# Mutating a minibinder against a death-on-curing family protein

The target is a death-on-curing family protein from an unclassified Phyllobacterium, possibly just one domain of it.

Target sequence: MPNEPRWLPLEAVLEINEAHVADSGEYHALLSQAKLEGALMRPQNIYHYNDEYNVVTLSVTLMFAIAEAHAFEQGNKRTGFTSGLAFLSDNGFNYVGPDTVEFATHFKQVVEGQKPYDWFQAKFVEFVVPVED

Starting binder: MSYEEYFTEEELERLKTPLAQAMLAQLVLLRAAKDSGKFSEEKLEKQGENILRMAREVAEMKGIPEEEVEEVAELIESILA

In silico complex, binder last:
Amino acid sequence: MPNEPRWLPLEAVLEINEAHVADSGEYHALLSQAKLEGALMRPQNIYHYNDEYNVVTLSVTLMFAIAEAHAFEQGNKRTGFTSGLAFLSDNGFNYVGPDTVEFATHFKQVVEGQKPYDWFQAKFVEFVVPVED
Amino acid sequence: MSYEEYFTEEELERLKTPLAQAMLAQLVLLRAAKDSGKFSEEKLEKQGENILRMAREVAEMKGIPEEEVEEVAELIESILA
């Protein structure tokens, strides 16, 4: 918590997209590495410059940055959501909520501009629990 | 070490409500930030305000009475005291 979060590397996000599109029979193609790198920087920027230390907020920021960057040909939303979960896991919190497919409707509503990010985070936060040591 | 070791007995009792359990990750994060000594009072207070705002949204969505929101507010005040 007081230490800087472990940031998700670009390679992890590429592997996540590949897995999702392979599972659905879609195509794994990175259209813009620059857009993906920009998305990965968004949570780091708000941590360093906006003093945002809450890793759940940083996770939600990462999810939507990836989903909205359109760096991949296909699977951007699914990649964004799973990447945020991986970031949480790397930083001491587990997602214990419903299957990611079932949460996809709420996520889609935000990406399509129907609901604000804070609305999604309020729905998401109850399913995030600390890892027990 | 369990996160429970960071809280007083009174705080652990307040954590038992359904709303506090829904906000558990947020409350643990706030306690850890406070106990670290690395954050200004102003930053911690803003974090507490954000947590309470989220707690109200969760309570509204789940039909949880305002009394539980007030209990979460008191827990946040205890953590930041």

All structures and binding changes here are computed predictions, not measurements.

## Round 1: L29Q+F39I

Q: The binder's L29, in helix 2, lies against target M1, N54, V55 and F93, and its loop residue F39 against target Y53. What do glutamine and isoleucine do here?

A: Predicted binding is greatly improved, and this variant becomes the current lead. Q29 keeps leucine's contacts and adds hydrogen bonds to N54 and the V55 backbone, while I39 still meets Y53. An amide plausibly suits this partly polar patch, but either mutation could be responsible.

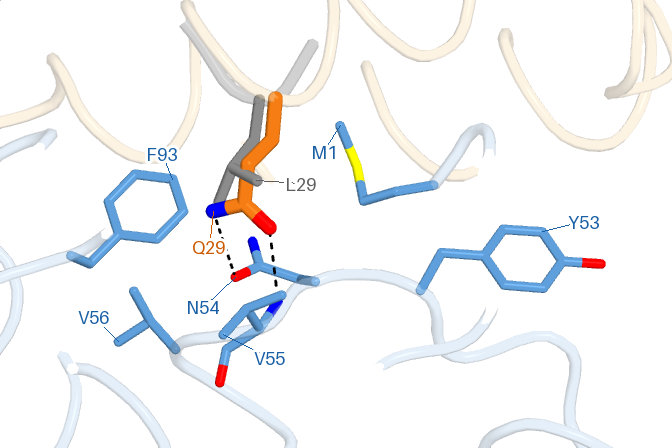
L29Q with target N54, V55 and F93, showing the old side chain in gray, the new one in orange and target residues in blue. Only one of the repeated predictions is pictured each time, with dashes for its possible hydrogen bonds; some don't hold up in repeat predictions, and the text doesn't count them.

## Round 2: E57R+K62L

Q: In binder helix 3, E57 rests on target A122 and K62 forms a salt bridge with target E126. What happens when one charge is reversed and the other removed?

A: Predicted binding is sharply reduced, and the binder has no reliable placement. That leaves no new contacts to interpret, and the two effects cannot be separated.

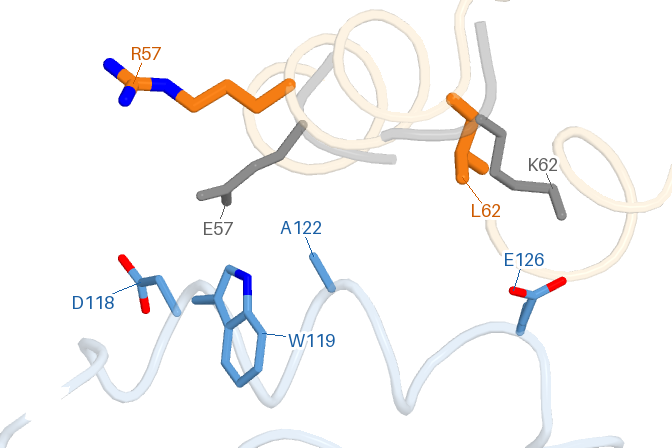
E57R+K62L laid onto the earlier design's pose, with target A122 and E126.

## Round 3: A22Y+M23Y

Q: On binder helix 2, A22 contacts target E126 and M23 grazes target V125. How do two tyrosines fare?

A: The result is much reduced predicted binding, with no trustworthy pose. Adjacent rigid rings may be too bulky here, though one alone could be the cause.

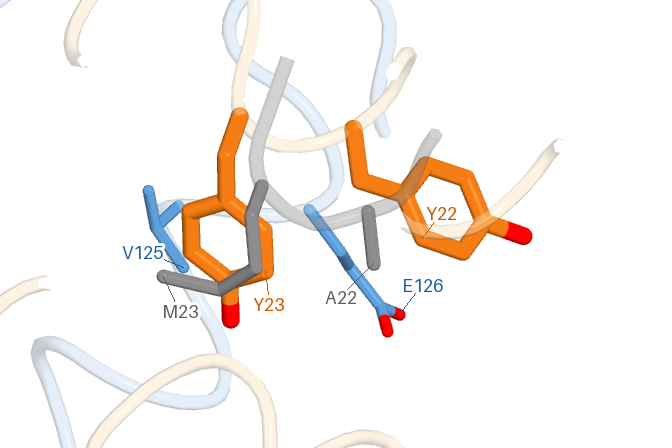
A22Y+M23Y with target V125 and E126.

## Round 4: A22M+E57L

Q: Binder A22 sits against target E126, and binder E57 against target A122. What if both become larger or more hydrophobic?

A: Predicted binding is improved, so both mutations enter the current lead. M22 stays on E126, and L57 contacts target D118 as well as A122. Flexible methionine may fit where a ring would not, and leucine removes a negative charge near acidic D118. Their separate contributions are unknown.

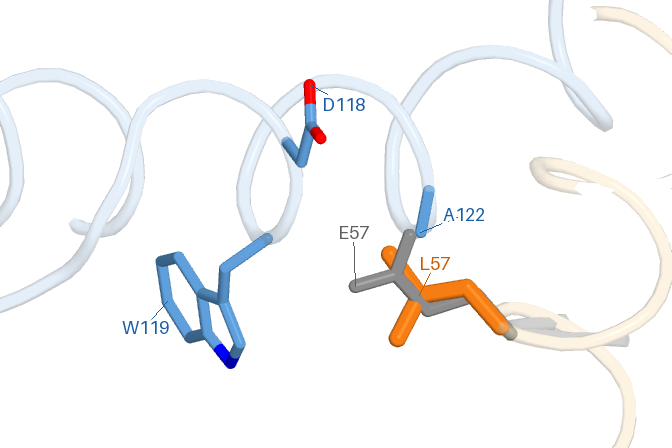
E57L with target D118, W119 and A122.

## Round 5: S36I+M61V

Q: Binder S36 ends helix 2 against target P2, and binder M61 in helix 3 spans target W119, A122 and K123. What do branched side chains change?

A: Predicted binding is essentially unchanged, and the current lead stays. I36 only brushes target M1 and P2, and V61 retains just K123. Elsewhere, binder Q26 gains a hydrogen bond to target Q121 and binder M54 reaches target D118, perhaps offsetting the losses.

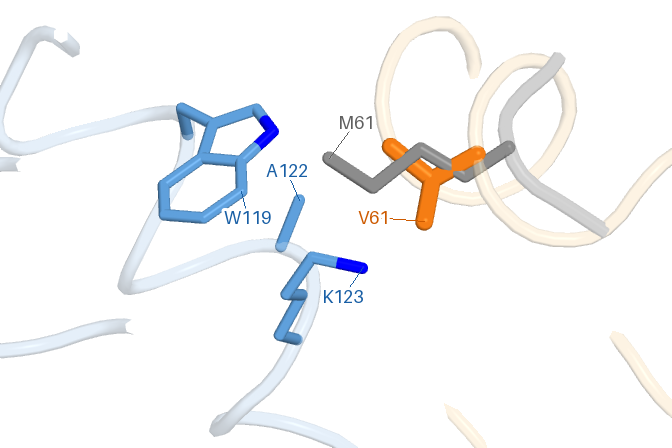
M61V with target W119, A122 and K123.

## Round 6: A25L+L57N

Q: The binder's A25, in helix 2, nestles against target F93 and V128, while its L57 covers target D118 and A122. What follows from enlarging the first and making the second polar?

A: Predicted binding is heavily reduced, and no dependable pose emerges. Leucine may overfill a space suited to alanine, or asparagine may give up useful hydrophobic contact.

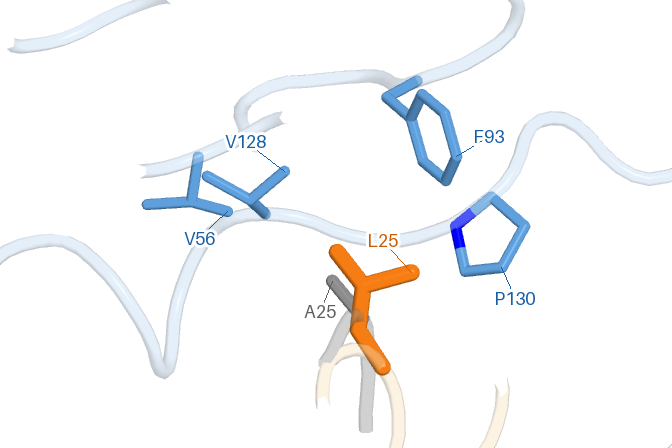
A25L with target F93, V128 and P130.

## Round 7: V28I

Q: Binder V28, in helix 2, only just reaches target P130. Does an extra carbon matter?

A: The mutation leaves predicted binding about unchanged and is not kept. I28 does sit more fully against P130, but that contact seems to add little.

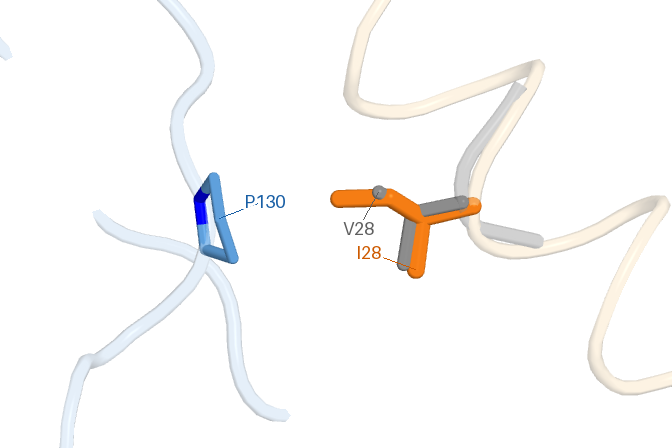
V28I with target P130.

## Round 8: Q26M

Q: Binder Q26, in helix 2, hydrogen-bonds to target N54 and touches target V56. What does methionine do in its place?

A: Improved predicted binding makes this the current lead. M26 lies against target N54, V56 and V125 and has a backbone hydrogen bond to N54, while binder M54 gains contact with target D118. A flexible hydrophobic chain probably suits the two valines better than an amide does.

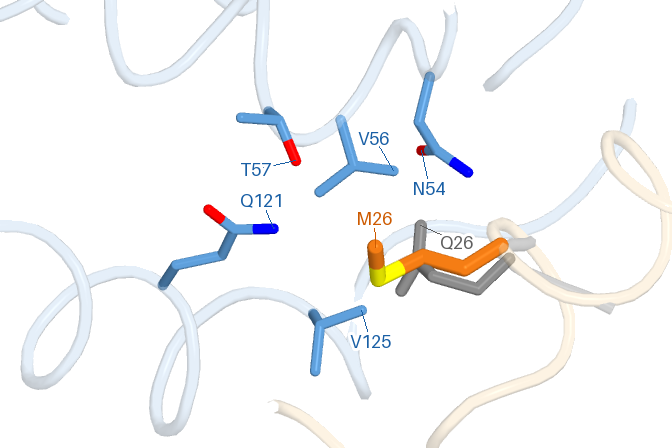
Q26M with target N54, V56 and V125.

## Round 9: L57W

Q: Binder L57 contacts target D118 and A122. What happens with a much larger aromatic side chain?

A: Predicted binding is roughly unchanged, so leucine stays. W57 trades A122 for target P116 and W119 while keeping D118, and binder R53 forms a salt bridge with D118. This site appears to have room for bulk without rewarding it.

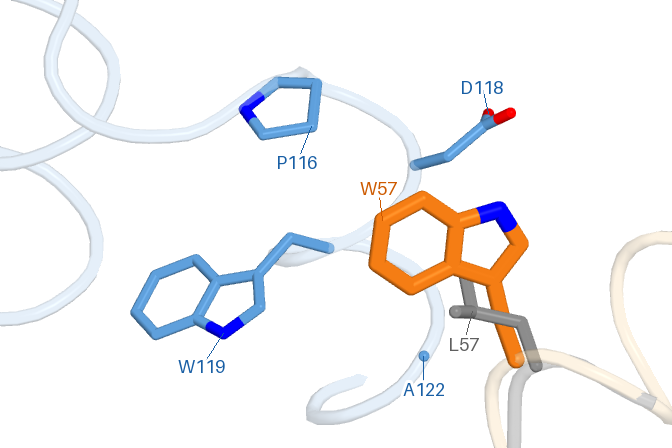
L57W with target P116, D118, W119 and A122.

## Round 10: M23R+Q47F

Q: Binder M23 is in slight contact with target V125, and binder Q47, in helix 3, leans on target Y53. How do arginine and phenylalanine fare?

A: Predicted binding is greatly reduced, and the arrangement of the complex becomes uncertain. Both pairs that replace M23 behave this way, so it may matter more than its faint contact suggests, but neither pair isolates it.

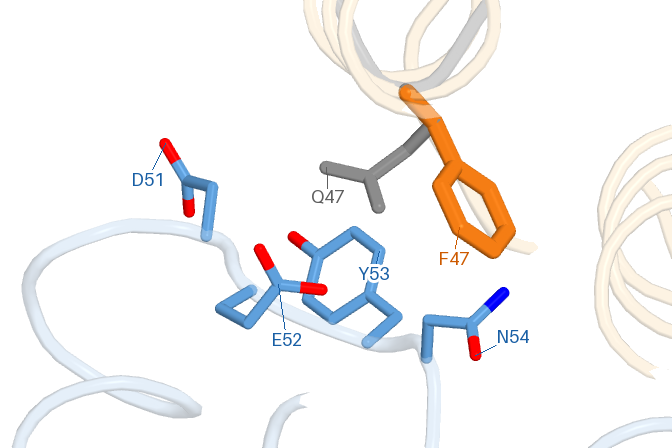
Q47F laid onto the earlier design's pose, with target Y53 and N54.

## Round 11: M54K

Q: In helix 3, binder M54 lies across target D118, Q121 and A122. What does a positive charge do there?

A: With lysine, predicted binding is reduced. K54 forms a salt bridge with D118 and a hydrogen bond to Q121, but loses A122, and binder M26 loses its backbone hydrogen bond to target N54. The new polar bonds apparently do not make up for methionine's hydrophobic fit.

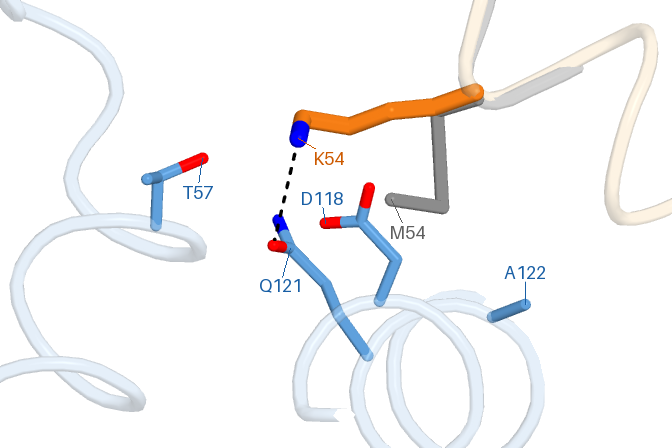
M54K with target D118, Q121 and A122.

## Round 12: S36I

Q: Binder S36 touches target P2. What does isoleucine do without an accompanying mutation?

A: Predicted binding is effectively unchanged, and serine stays. I36 makes no lasting contact with the target, suggesting that this position contributes little.

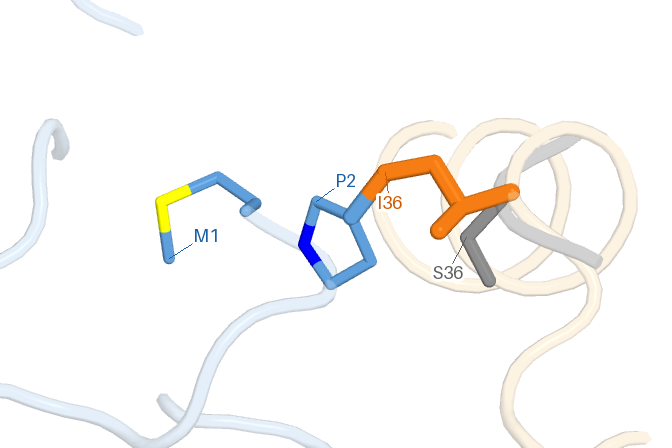
S36I with target M1 and P2.

## Round 13: A25R+M26Q

Q: Binder A25 faces target F93 and V128, and binder M26 contacts target N54, V56 and V125. What comes of arginine at 25 and a return to glutamine at 26?

A: A steep reduction in predicted binding follows, with no credible pose. An earlier lead accommodates Q26, so R25 is the likelier cause. It would push a long, charged chain into a tight hydrophobic spot.

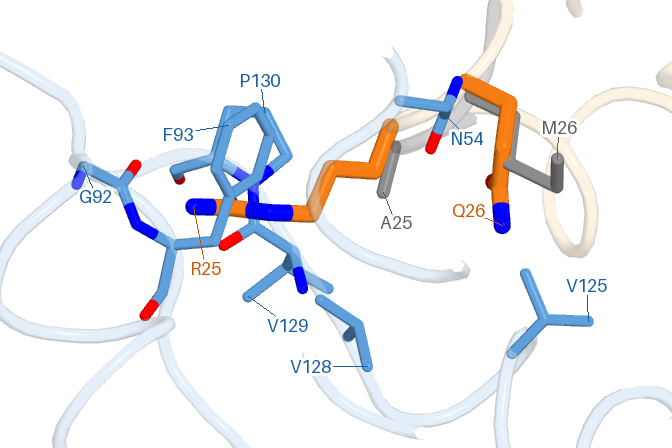
A25R+M26Q laid onto the earlier design's pose, with target N54, F93, V125 and V128.

## Round 14: Q29G+Q47W

Q: Binder Q29 hydrogen-bonds to target N54 and the V55 backbone and touches target F93, while binder Q47 meets target Y53. What if one side chain disappears and the other grows?

A: Predicted binding is reduced. G29 has no persistent target contact, W47 lies against Y53 and N54, and binder K38 loses its hydrogen bond to target N3. The lost contacts or the bulky ring could each contribute.

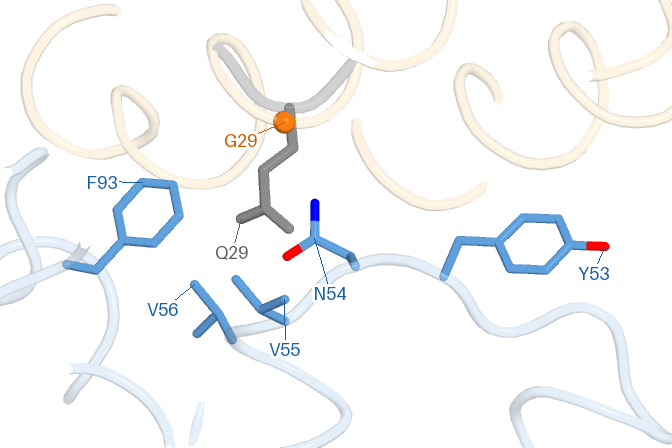
Q29G with target N54, V55 and F93.

## Round 15: M26T+K38F

Q: Binder M26 reaches target N54, V56 and V125, and the binder's loop residue K38 hydrogen-bonds to target N3. How do threonine and phenylalanine compare?

A: The pair gives reduced predicted binding. T26 touches only N54, and F38 exchanges the N3 bond for contact with target M1. Binder M54 also loses target D118, which binder R53 now engages. Threonine is probably too short to reach the valines, though K38F may share the cost.

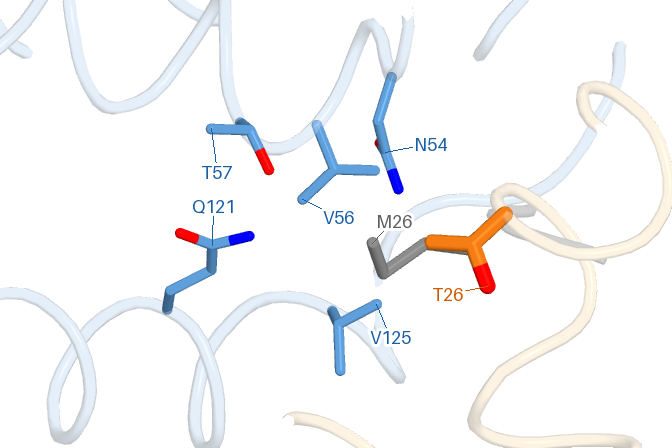
M26T with target N54, V56 and V125.

## Round 16: K46M+V58E

Q: In binder helix 3, K46 skims target N50 and V58 rests on target A122. What happens with methionine and glutamate?

A: Here predicted binding is reduced. M46 holds no steady contact, and E58 puts a negative charge near target E126. Binder M26 loses target V56 and its backbone bond to target N54, although binder R53 pairs with target D118. Repulsion and lost packing at 58 are plausible causes, but V58E is not tested alone.

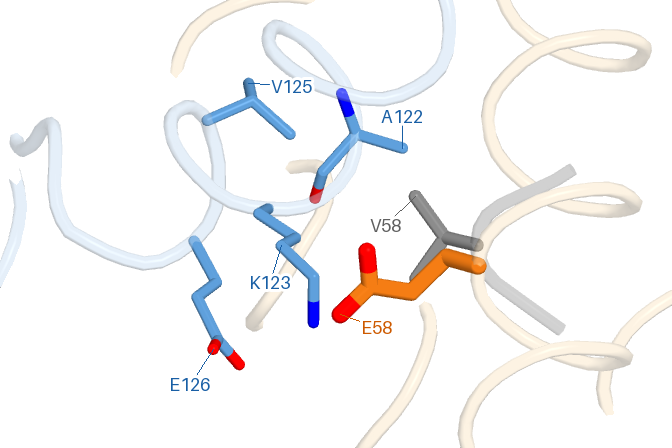
V58E with target A122 and E126.

## Round 17: M1K+M61L

Q: The binder's own M1 lightly touches target E132 and D133, and its M61 lies on target W119 and A122. What do lysine and leucine bring?

A: Predicted binding comes out about unchanged, so neither is kept. K1 contacts D133, L61 keeps only W119, and binder Y3 loses target E132. These small exchanges may cancel or simply matter little.

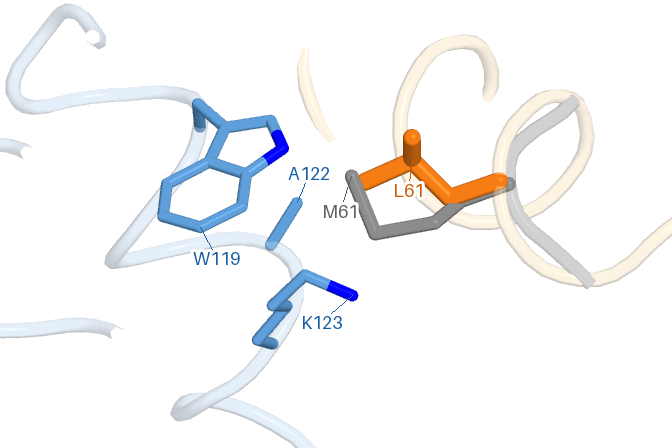
M61L with target W119, A122 and K123.

## Round 18: Q29G+K62E

Q: Binder Q29 bonds to target N54 and V55, and binder K62 forms a salt bridge with target E126. What results from glycine and a charge reversal?

A: Predicted binding is nearly unchanged, and the current lead stands. G29 scarcely reaches N54 and E62 sits near the like-charged E126, while binder V28 and Q47 gain target F93 and E52, respectively. The contacts do not readily explain this tolerance. It suggests that neither Q29's bonds nor the salt bridge is essential, and that Q47W may contribute to the loss in round 14.

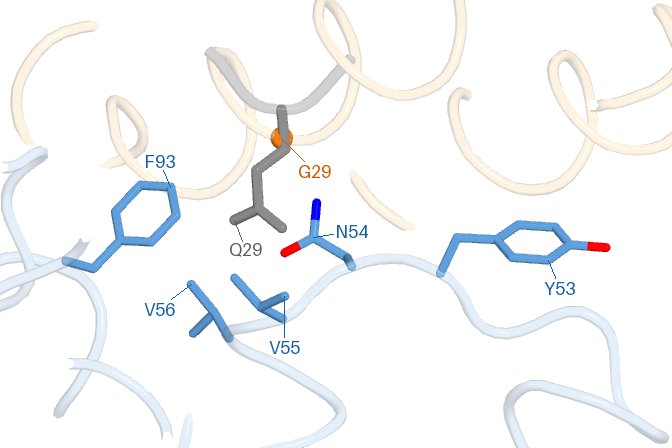
Q29G with target N54, V55 and F93.

## Round 19: M54R+M61I

Q: Binder M54 covers target D118, Q121 and A122, and binder M61 covers target W119 and A122. How do arginine and isoleucine perform?

A: Predicted binding is strongly reduced. R54 keeps Q121 and, along with binder R53, forms a salt bridge with D118, but it loses A122. I61 makes only glancing contacts, and binder M26 loses its backbone bond to target N54. The resemblance to M54K points toward position 54, though M61I may add to the loss.

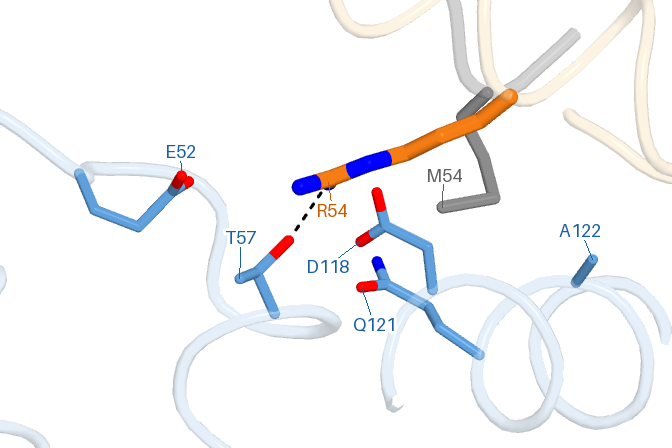
M54R with target D118, Q121 and A122.

## The final design: A22M+Q26M+L29Q+F39I+E57L

The best design is the lead from round 8. Its predicted binding is greatly improved over the start, and its interface is modelled with confidence.

Final binder: MSYEEYFTEEELERLKTPLAQMMLAMLVQLRAAKDSGKISEEKLEKQGENILRMARLVAEMKGIPEEEVEEVAELIESILA

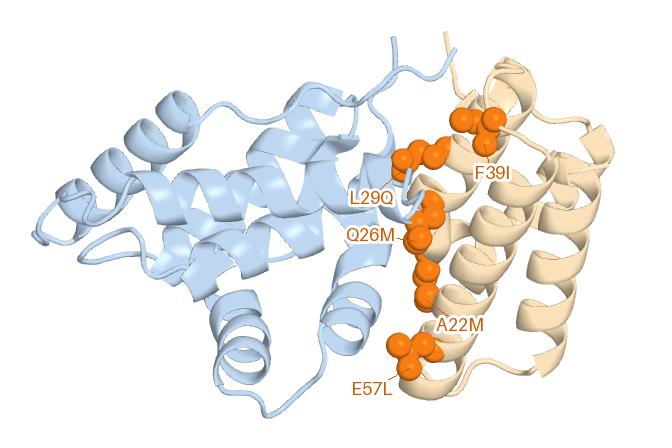
The final complex, with the target in pale blue, the binder in pale orange and side chains that differ from the start as orange spheres.

## What this target wants from a binder

On binder helix 2, the predictions favor a small residue at 25 against target F93 and V128, and a flexible hydrophobic one at 26 reaching target V56 and V125. Q26M is the only improvement traced to a single mutation. Binder M22 near target E126, Q29 at target N54 and V55, and I39 on target Y53 all arrive in favorable pairs, though Q29 appears replaceable.

On binder helix 3, they favor hydrophobic side chains around target A122: methionine at 54, leucine or tryptophan at 57, and valine at 58. Binder positions 28, 36 and 61 look more tolerant.

The predictions argue against a positive charge at binder 54, even though it makes a salt bridge. On evidence from paired mutations, they also disfavor bulk at 25, an acid at 58, aromatics at 47 and tyrosine or arginine at 23. Overall, they favor well-fitted hydrophobic contact over added charge pairs.